Engineer: The binder covers a patch of strands and neighboring loops on a discoidin domain-containing protein from Bacteroidales.

The target sequence is: MLGASSETQSNPAIAAFDAKPNTFWLSGKGGMFPLYWAIDLGSSQTLNGFAYTPQTRNSKGLIANGIIKVSDDGKSWTEVECFEFGNIINDPSKRYHYFKKTISARYVRVEVTEIAAGDKVASVAEFDLF

The starting design, an 84-residue minibinder, is: SRMSAAELRRRLREELARFYRREEELRAEFLRRQGLSPDIAELSKEEAMRAFAAFKDDEEYQRLHESFERTNRRLMRLLRAREQ

Modelled complex:
Amino acid sequence: MLGASSETQSNPAIAAFDAKPNTFWLSGKGGMFPLYWAIDLGSSQTLNGFAYTPQTRNSKGLIANGIIKVSDDGKSWTEVECFEFGNIINDPSKRYHYFKKTISARYVRVEVTEIAAGDKVASVAEFDLF
Amino acid sequence: SRMSAAELRRRLREELARFYRREEELRAEFLRRQGLSPDIAELSKEEAMRAFAAFKDDEEYQRLHESFERTNRRLMRLLRAREQ
Repeated sequence: MLGASSETQSNPAIAAFDAKPNTFWLSGKGGMFPLYWAIDLGSSQTLNGFAYTPQTRNSKGLIANGIIKVSDDGKSWTEVECFEFGNIINDPSKRYHYFKKTISARYVRVEVTEIAAGDKVASVAEFDLF
Repeated sequence: SRMSAAELRRRLREELARFYRREEELRAEFLRRQGLSPDIAELSKEEAMRAFAAFKDDEEYQRLHESFERTNRRLMRLLRAREQ
């Protein structure tokens, strides 16, 4: 975990990576787009997609649209792809995005550009790269 | 089999679409068993939230999800081998 745009104390960004589907990240109040988080993979990794597990305790922060960016240094970011999870308010099941081609990166940043509920808060129960 | 990287990506997308369709069917069946409308737009926000949280723990859904996860991992391994 490299960082997030914001978080609440009860729902920190690390909860998206703890493999505990009952814990989740919730961005703090008053966030502005893009809401984001970034991950340091430790070394350059080959990546073909990701999975987003929405939290289901409430309807807050369900991600509808976003942008995947990558970096070799954690500072300069290159856009890879946009993604969309249609109807996530009514179907907050685990969602998958497969990249159009294999990418290599040490750092990955996910920028949220639309939240299904309209509030500018993002939530993530799990985020898995593969 | 000797699927190309392009064929594997197409197959991944096909399998994902199939998983989403089956998940939607299971959810509708689950809602009916709970005495709720299978059309989630007709539920109150509180009803929908509780129902979906419970659906996530449904055994049939979990089996479907585990089966898809195995398929995803298998196809992803093949894709990595083709991209090396």

How do they meet?

Analyst: The binder's first and third helices lie against a target strand bearing Y96 and Y98, while its second helix reaches the target loops around T56 and P92. All structures and binding effects here are computed estimates, untested by experiment.

Engineer: Does binding survive Y20S with F52K intact?

Analyst: No, it is predicted to weaken greatly. In the starting design, first-helix Y20 rests against target R95 and hydrogen-bonds to the target backbone at Y96, while second-helix F52 covers target T56, P92 and S93. The mutant has no reliable pose. Losing aromatic packing may be responsible, but the two swaps cannot be separated.

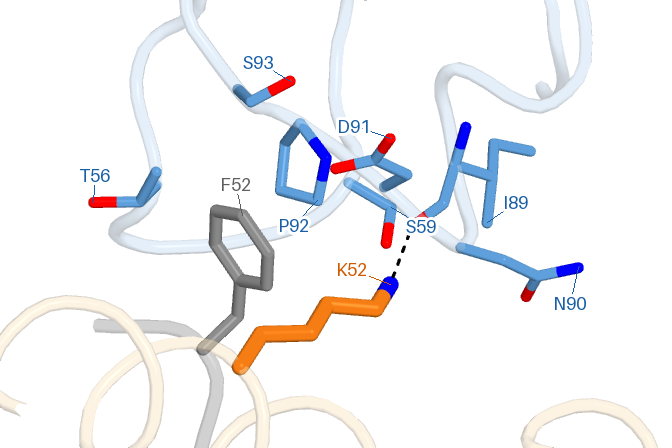
F52K near target T56, P92 and S93, with the old side chain gray, the new one orange and target residues blue. Throughout, dashed lines are the polar contacts of just the one model drawn; the text counts only contacts that most of the models share.

Engineer: Is L12E a gain-of-affinity swap?

Analyst: No, predicted affinity falls sharply. L12, on the binder's first helix, sits against target Y98, and with glutamate the binder cannot be placed with confidence. A charge probably fares badly where a hydrophobic side chain shields an aromatic ring from water.

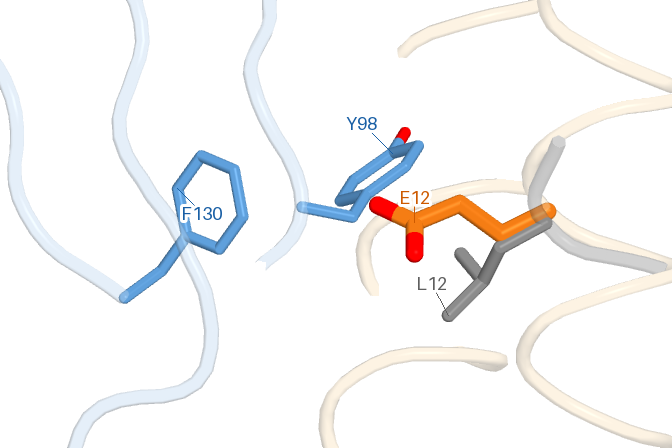
L12E, laid onto the earlier pose, beside target Y98 and F130.

Engineer: Summarize the binding consequence of R27V.

Analyst: Greatly reduced binding is predicted. First-helix R27 lies against target D91 and forms a salt bridge with it. Valine has neither the reach nor the charge for that pairing, which may explain why no dependable pose emerges.

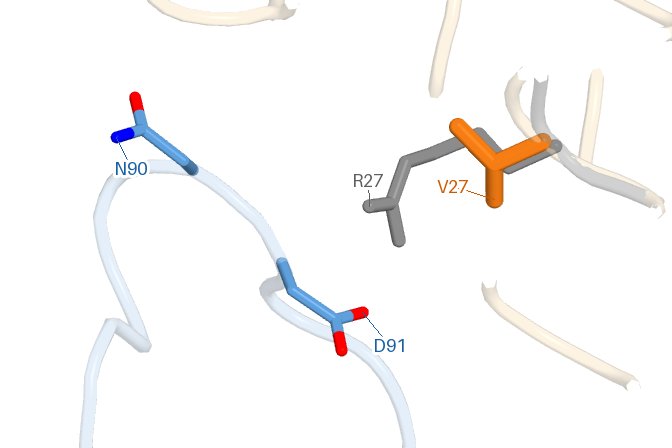
R27V, laid onto the earlier pose, beside target N90 and D91.

Engineer: What do R9Q and E23L together do to affinity?

Analyst: They lower predicted affinity steeply. Both sit on the first helix. Binder R9 runs along target K100 and K101, hydrogen-bonding to T102 and the F99 backbone, while binder E23 sits near the like-charged target D91. The mutant's placement is uncertain. Losing arginine's contacts could outweigh any relief of repulsion, though either swap might be at fault.

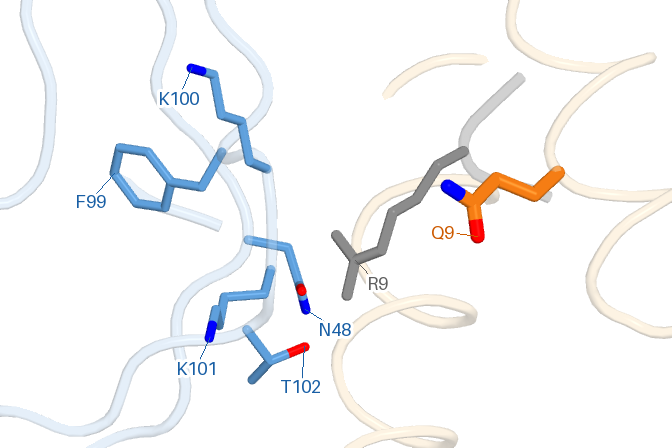
R9Q, laid onto the earlier pose, beside target F99, K100, K101 and T102.

Engineer: Does binding survive L16A intact?

Analyst: No, modeled binding is far weaker. First-helix L16 nestles against target Y96 and Y98, whereas alanine keeps no lasting contact. The binder shifts, its R13 and Y20 lose hydrogen bonds to the target backbone, and its F52 leaves target T56. Leucine's bulk seems to seat the wider interface.

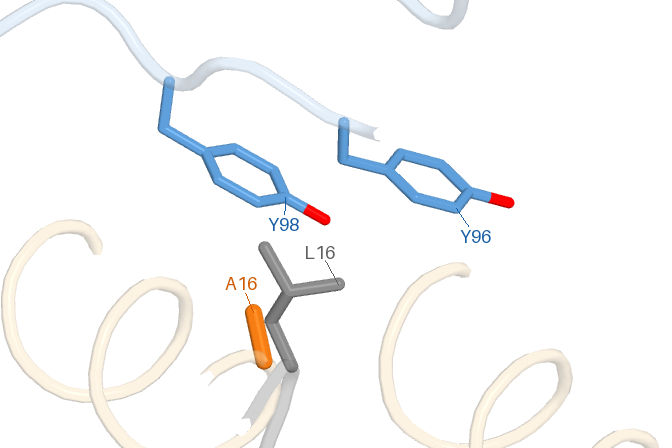
L16A beside target Y96 and Y98.

Engineer: Does A53V with M76P gain affinity?

Analyst: No, a large loss is predicted. Second-helix position 53 only grazes target T56 with either residue. Third-helix M76 spans target N48, Y98 and F130; proline adds a backbone hydrogen bond to N48 but gives up Y98. New contacts elsewhere, with target I89 and T46, do not compensate. Lost packing and proline's strain on a helix are plausible causes, though M76P is not isolated.

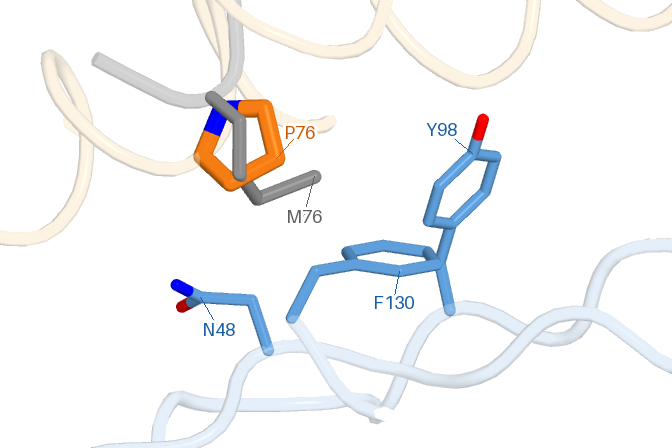
M76P beside target N48, Y98 and F130.

Engineer: Sum up the effect of N72H on binding.

Analyst: Enhanced binding is predicted. On the third helix, histidine keeps asparagine's hydrogen bond and packing with target Y98 and also reaches target F130. Binder R13 gains a bond to the target's F99 backbone. A polar ring apparently suits this aromatic patch, adding surface while still hydrogen-bonding. This mutant replaces the start as the working design.

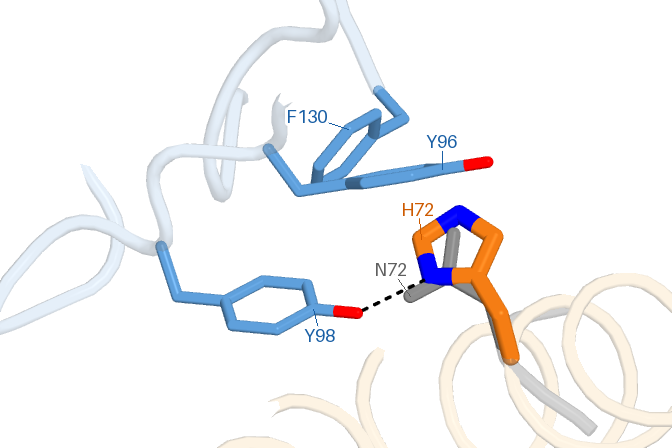
N72H beside target Y96, Y98 and F130.

Engineer: What does L16F with Y61W do to affinity?

Analyst: It drops far below the working design's, by prediction. Binder L16 fits against target Y96 and Y98, while third-helix Y61 only brushes target S93. With both enlarged, no trustworthy pose appears. Phenylalanine may crowd the tyrosines, but the tryptophan could contribute too.

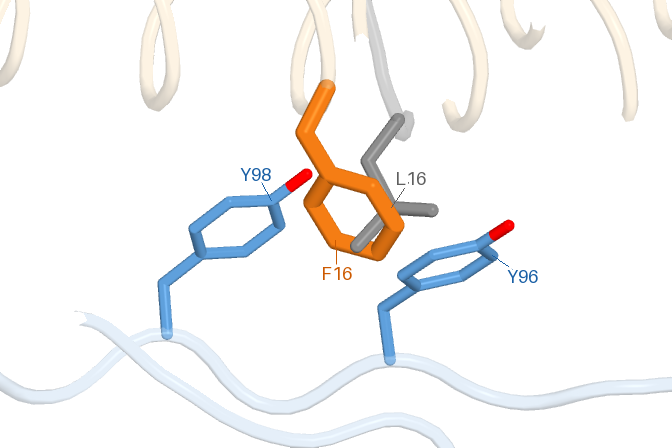
L16F beside target Y96 and Y98.

Engineer: Does binding come through R27E with E83G intact?

Analyst: No, it is expected to weaken. Binder position 27 trades its salt bridge to target D91 for a like-charge encounter. Third-helix position 83 releases target T102, which binder Q84 picks up, and hydrogen bonds to the target backbone at Y98 and T46 disappear. Both swaps at 27 suggest the salt bridge matters, though the contacts do not explain why valine fares worse.

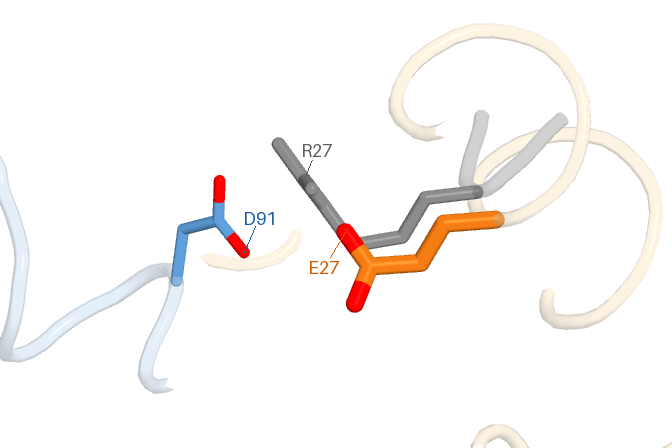
R27E beside target D91.

Engineer: Is I40T with F52Y a gain-of-affinity pair?

Analyst: No, predicted affinity is about unchanged. In a binder loop, T40 keeps isoleucine's contact with target N90 and adds a hydrogen bond to its backbone. Binder Y52 covers target T56, P92 and S93 as phenylalanine does, suggesting either ring serves. Neither swap is kept.

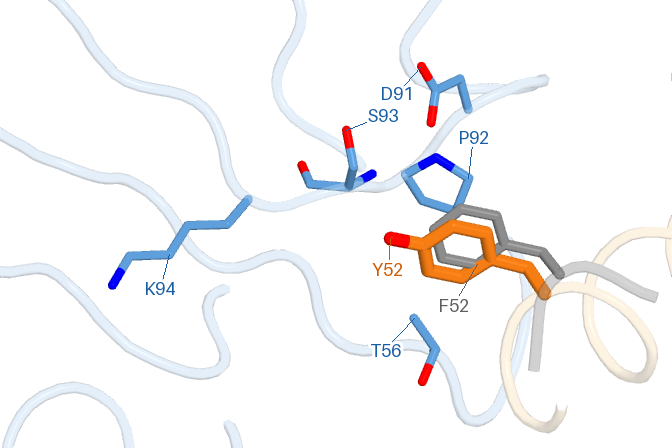
F52Y beside target T56, P92 and S93.

Engineer: Summarize what M49L means for binding.

Analyst: Essentially unaltered binding is predicted. Second-helix M49 lies across target T56, N58 and S59. Leucine holds T56 and N58, so touching S59 looks dispensable. The working design keeps methionine.

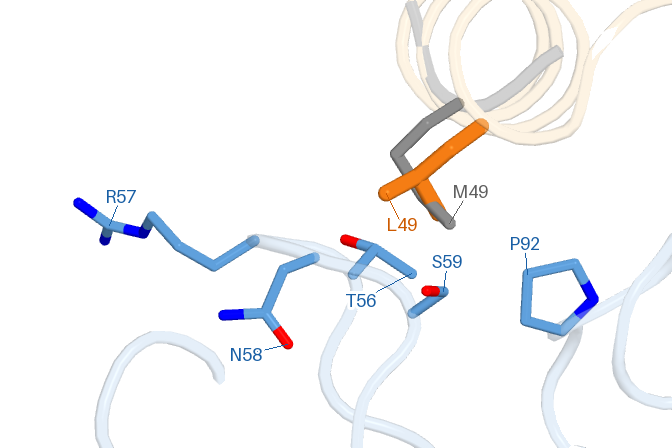
M49L beside target T56, N58 and S59.

Engineer: What does R13A do to affinity?

Analyst: Nothing meaningful; computed affinity holds steady. First-helix R13 leans on target Y98 and hydrogen-bonds to the target backbone at Y98 and F99, whereas alanine scarcely reaches Y98. Those bonds may only just repay the cost of immobilizing arginine and stripping away its water.

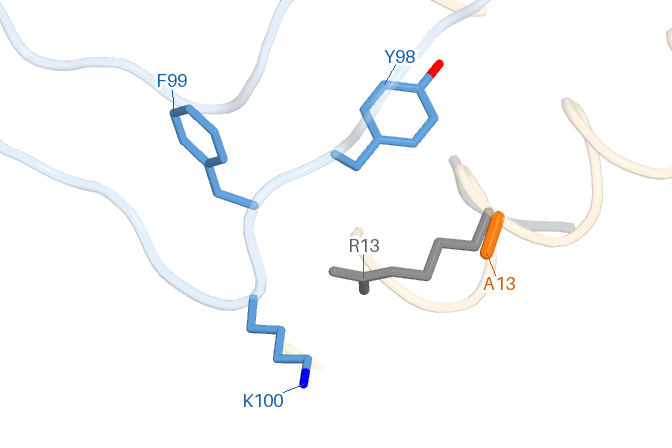
R13A beside target Y98, F99 and K100.

Engineer: Does binding survive R13K intact?

Analyst: Yes, it is predicted to stay about the same. Lysine keeps the charge but loses the backbone bonds and only skims target Y98. Since alanine does as well, positive charge here seems to add little.

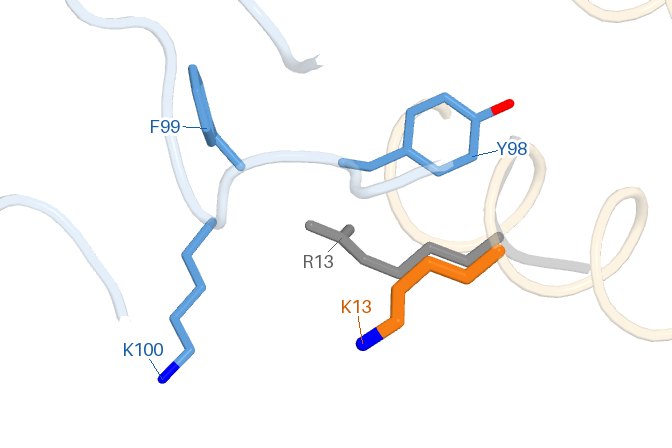
R13K beside target Y98, F99 and K100.

Engineer: Does R13L with E69L gain affinity?

Analyst: No, modeled affinity stays roughly level. Binder L13 hardly meets target Y98. On the third helix, L69 gives up glutamate's salt bridge to target K94 and hydrogen bond to target Y96. These polar links appear expendable, perhaps because water competes for them. The working design still carries only N72H.

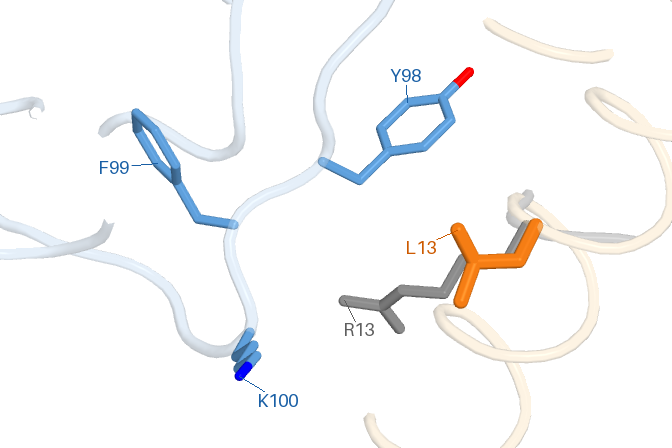
R13L beside target Y98, F99 and K100.

Engineer: Give the binding consequence of Y61N with E69Y.

Analyst: Little change is predicted. Binder position 61 loses its glancing touch on target S93, and Y69 trades glutamate's polar links for marginal contact with target Y96. Binder R13 lets go of the strand, while binder E23 gains a hydrogen bond to target S93. Neither original side chain looks essential, and neither swap is kept.

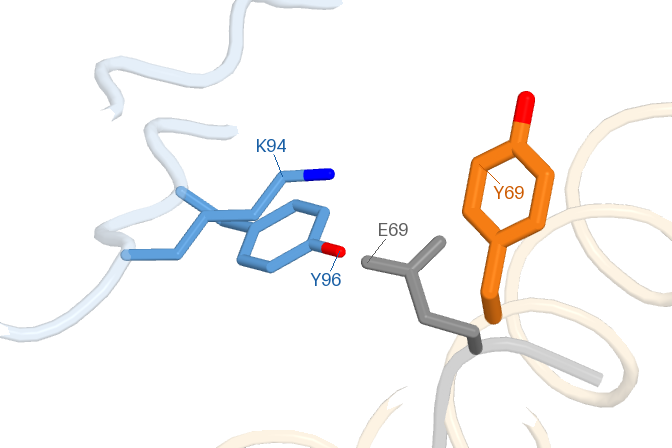
E69Y beside target K94 and Y96.

Engineer: What does R13W with A53R do to affinity?

Analyst: It raises predicted affinity. Binder W13 gives up arginine's backbone bonds and lays its broad ring against target H97 and Y98. On the second helix, where A53 has no lasting contact, arginine reaches target T56 and hydrogen-bonds to the target backbone at T56 and R57. Either added grip could explain the gain, or both. The pair joins N72H in the working design.

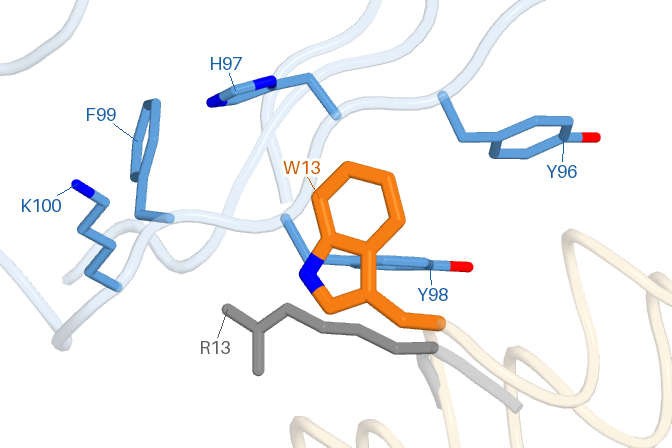
R13W beside target H97, Y98 and F99.

Engineer: Does binding survive Y20Q with E69D intact?

Analyst: Yes, predicted binding is about equal. Binder Q20 loses the bond to the target's Y96 backbone and only grazes target R95, while the shorter D69 loses the links to target K94 and Y96. Binder H65 also loses its bond to that tyrosine. New contacts, from binder E23 to target S93 and binder H72 to target Y96, may compensate. The swaps are not kept.

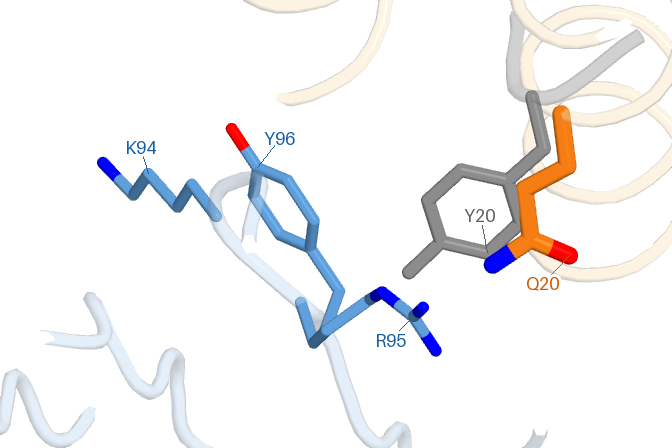
Y20Q beside target K94, R95 and Y96.

Engineer: Which design comes out best overall?

Analyst: The one carrying R13W, A53R and N72H, predicted to bind far better than the start, with a confidently modeled interface.

Its sequence is: SRMSAAELRRRLWEELARFYRREEELRAEFLRRQGLSPDIAELSKEEAMRAFRAFKDDEEYQRLHESFERTHRRLMRLLRAREQ

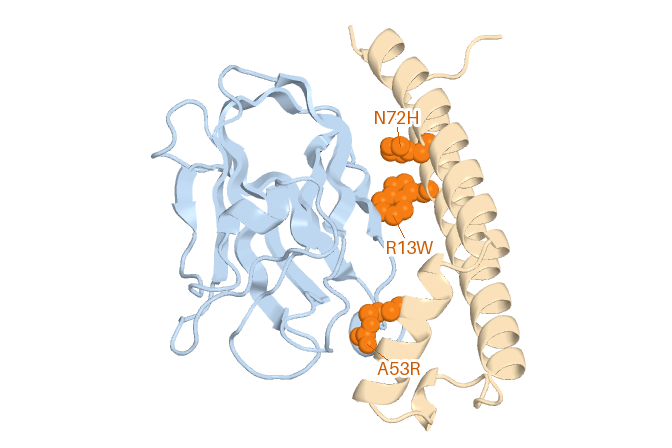
The final complex, with the target pale blue, the binder pale orange and the side chains changed by R13W, A53R and N72H as orange spheres.

Engineer: What does this target want from a binder?

Analyst: The predictions favor well-fitted hydrophobic cover over target Y96 and Y98, with leucines at binder positions 12 and 16, and a hydrogen-bonding histidine at 72 that also reaches target F130. They favor arginine at binder position 27, opposite target D91.

Paired swaps give less certain support to other binder residues: tryptophan at 13 against the strand, arginine at 53 reaching the loop backbone, arginine at 9, an aromatic ring at 52 and methionine at 76. Binder positions 40, 49, 61 and 69 tolerate some change, as does 20 with glutamine, so a modeled hydrogen bond or salt bridge need not be an important one.

The predictions argue against a negative charge at binder position 12, shrinking 16, and valine or glutamate at 27. More tentatively, they discourage a bulky ring at 16, lysine at 52 and proline within the third helix.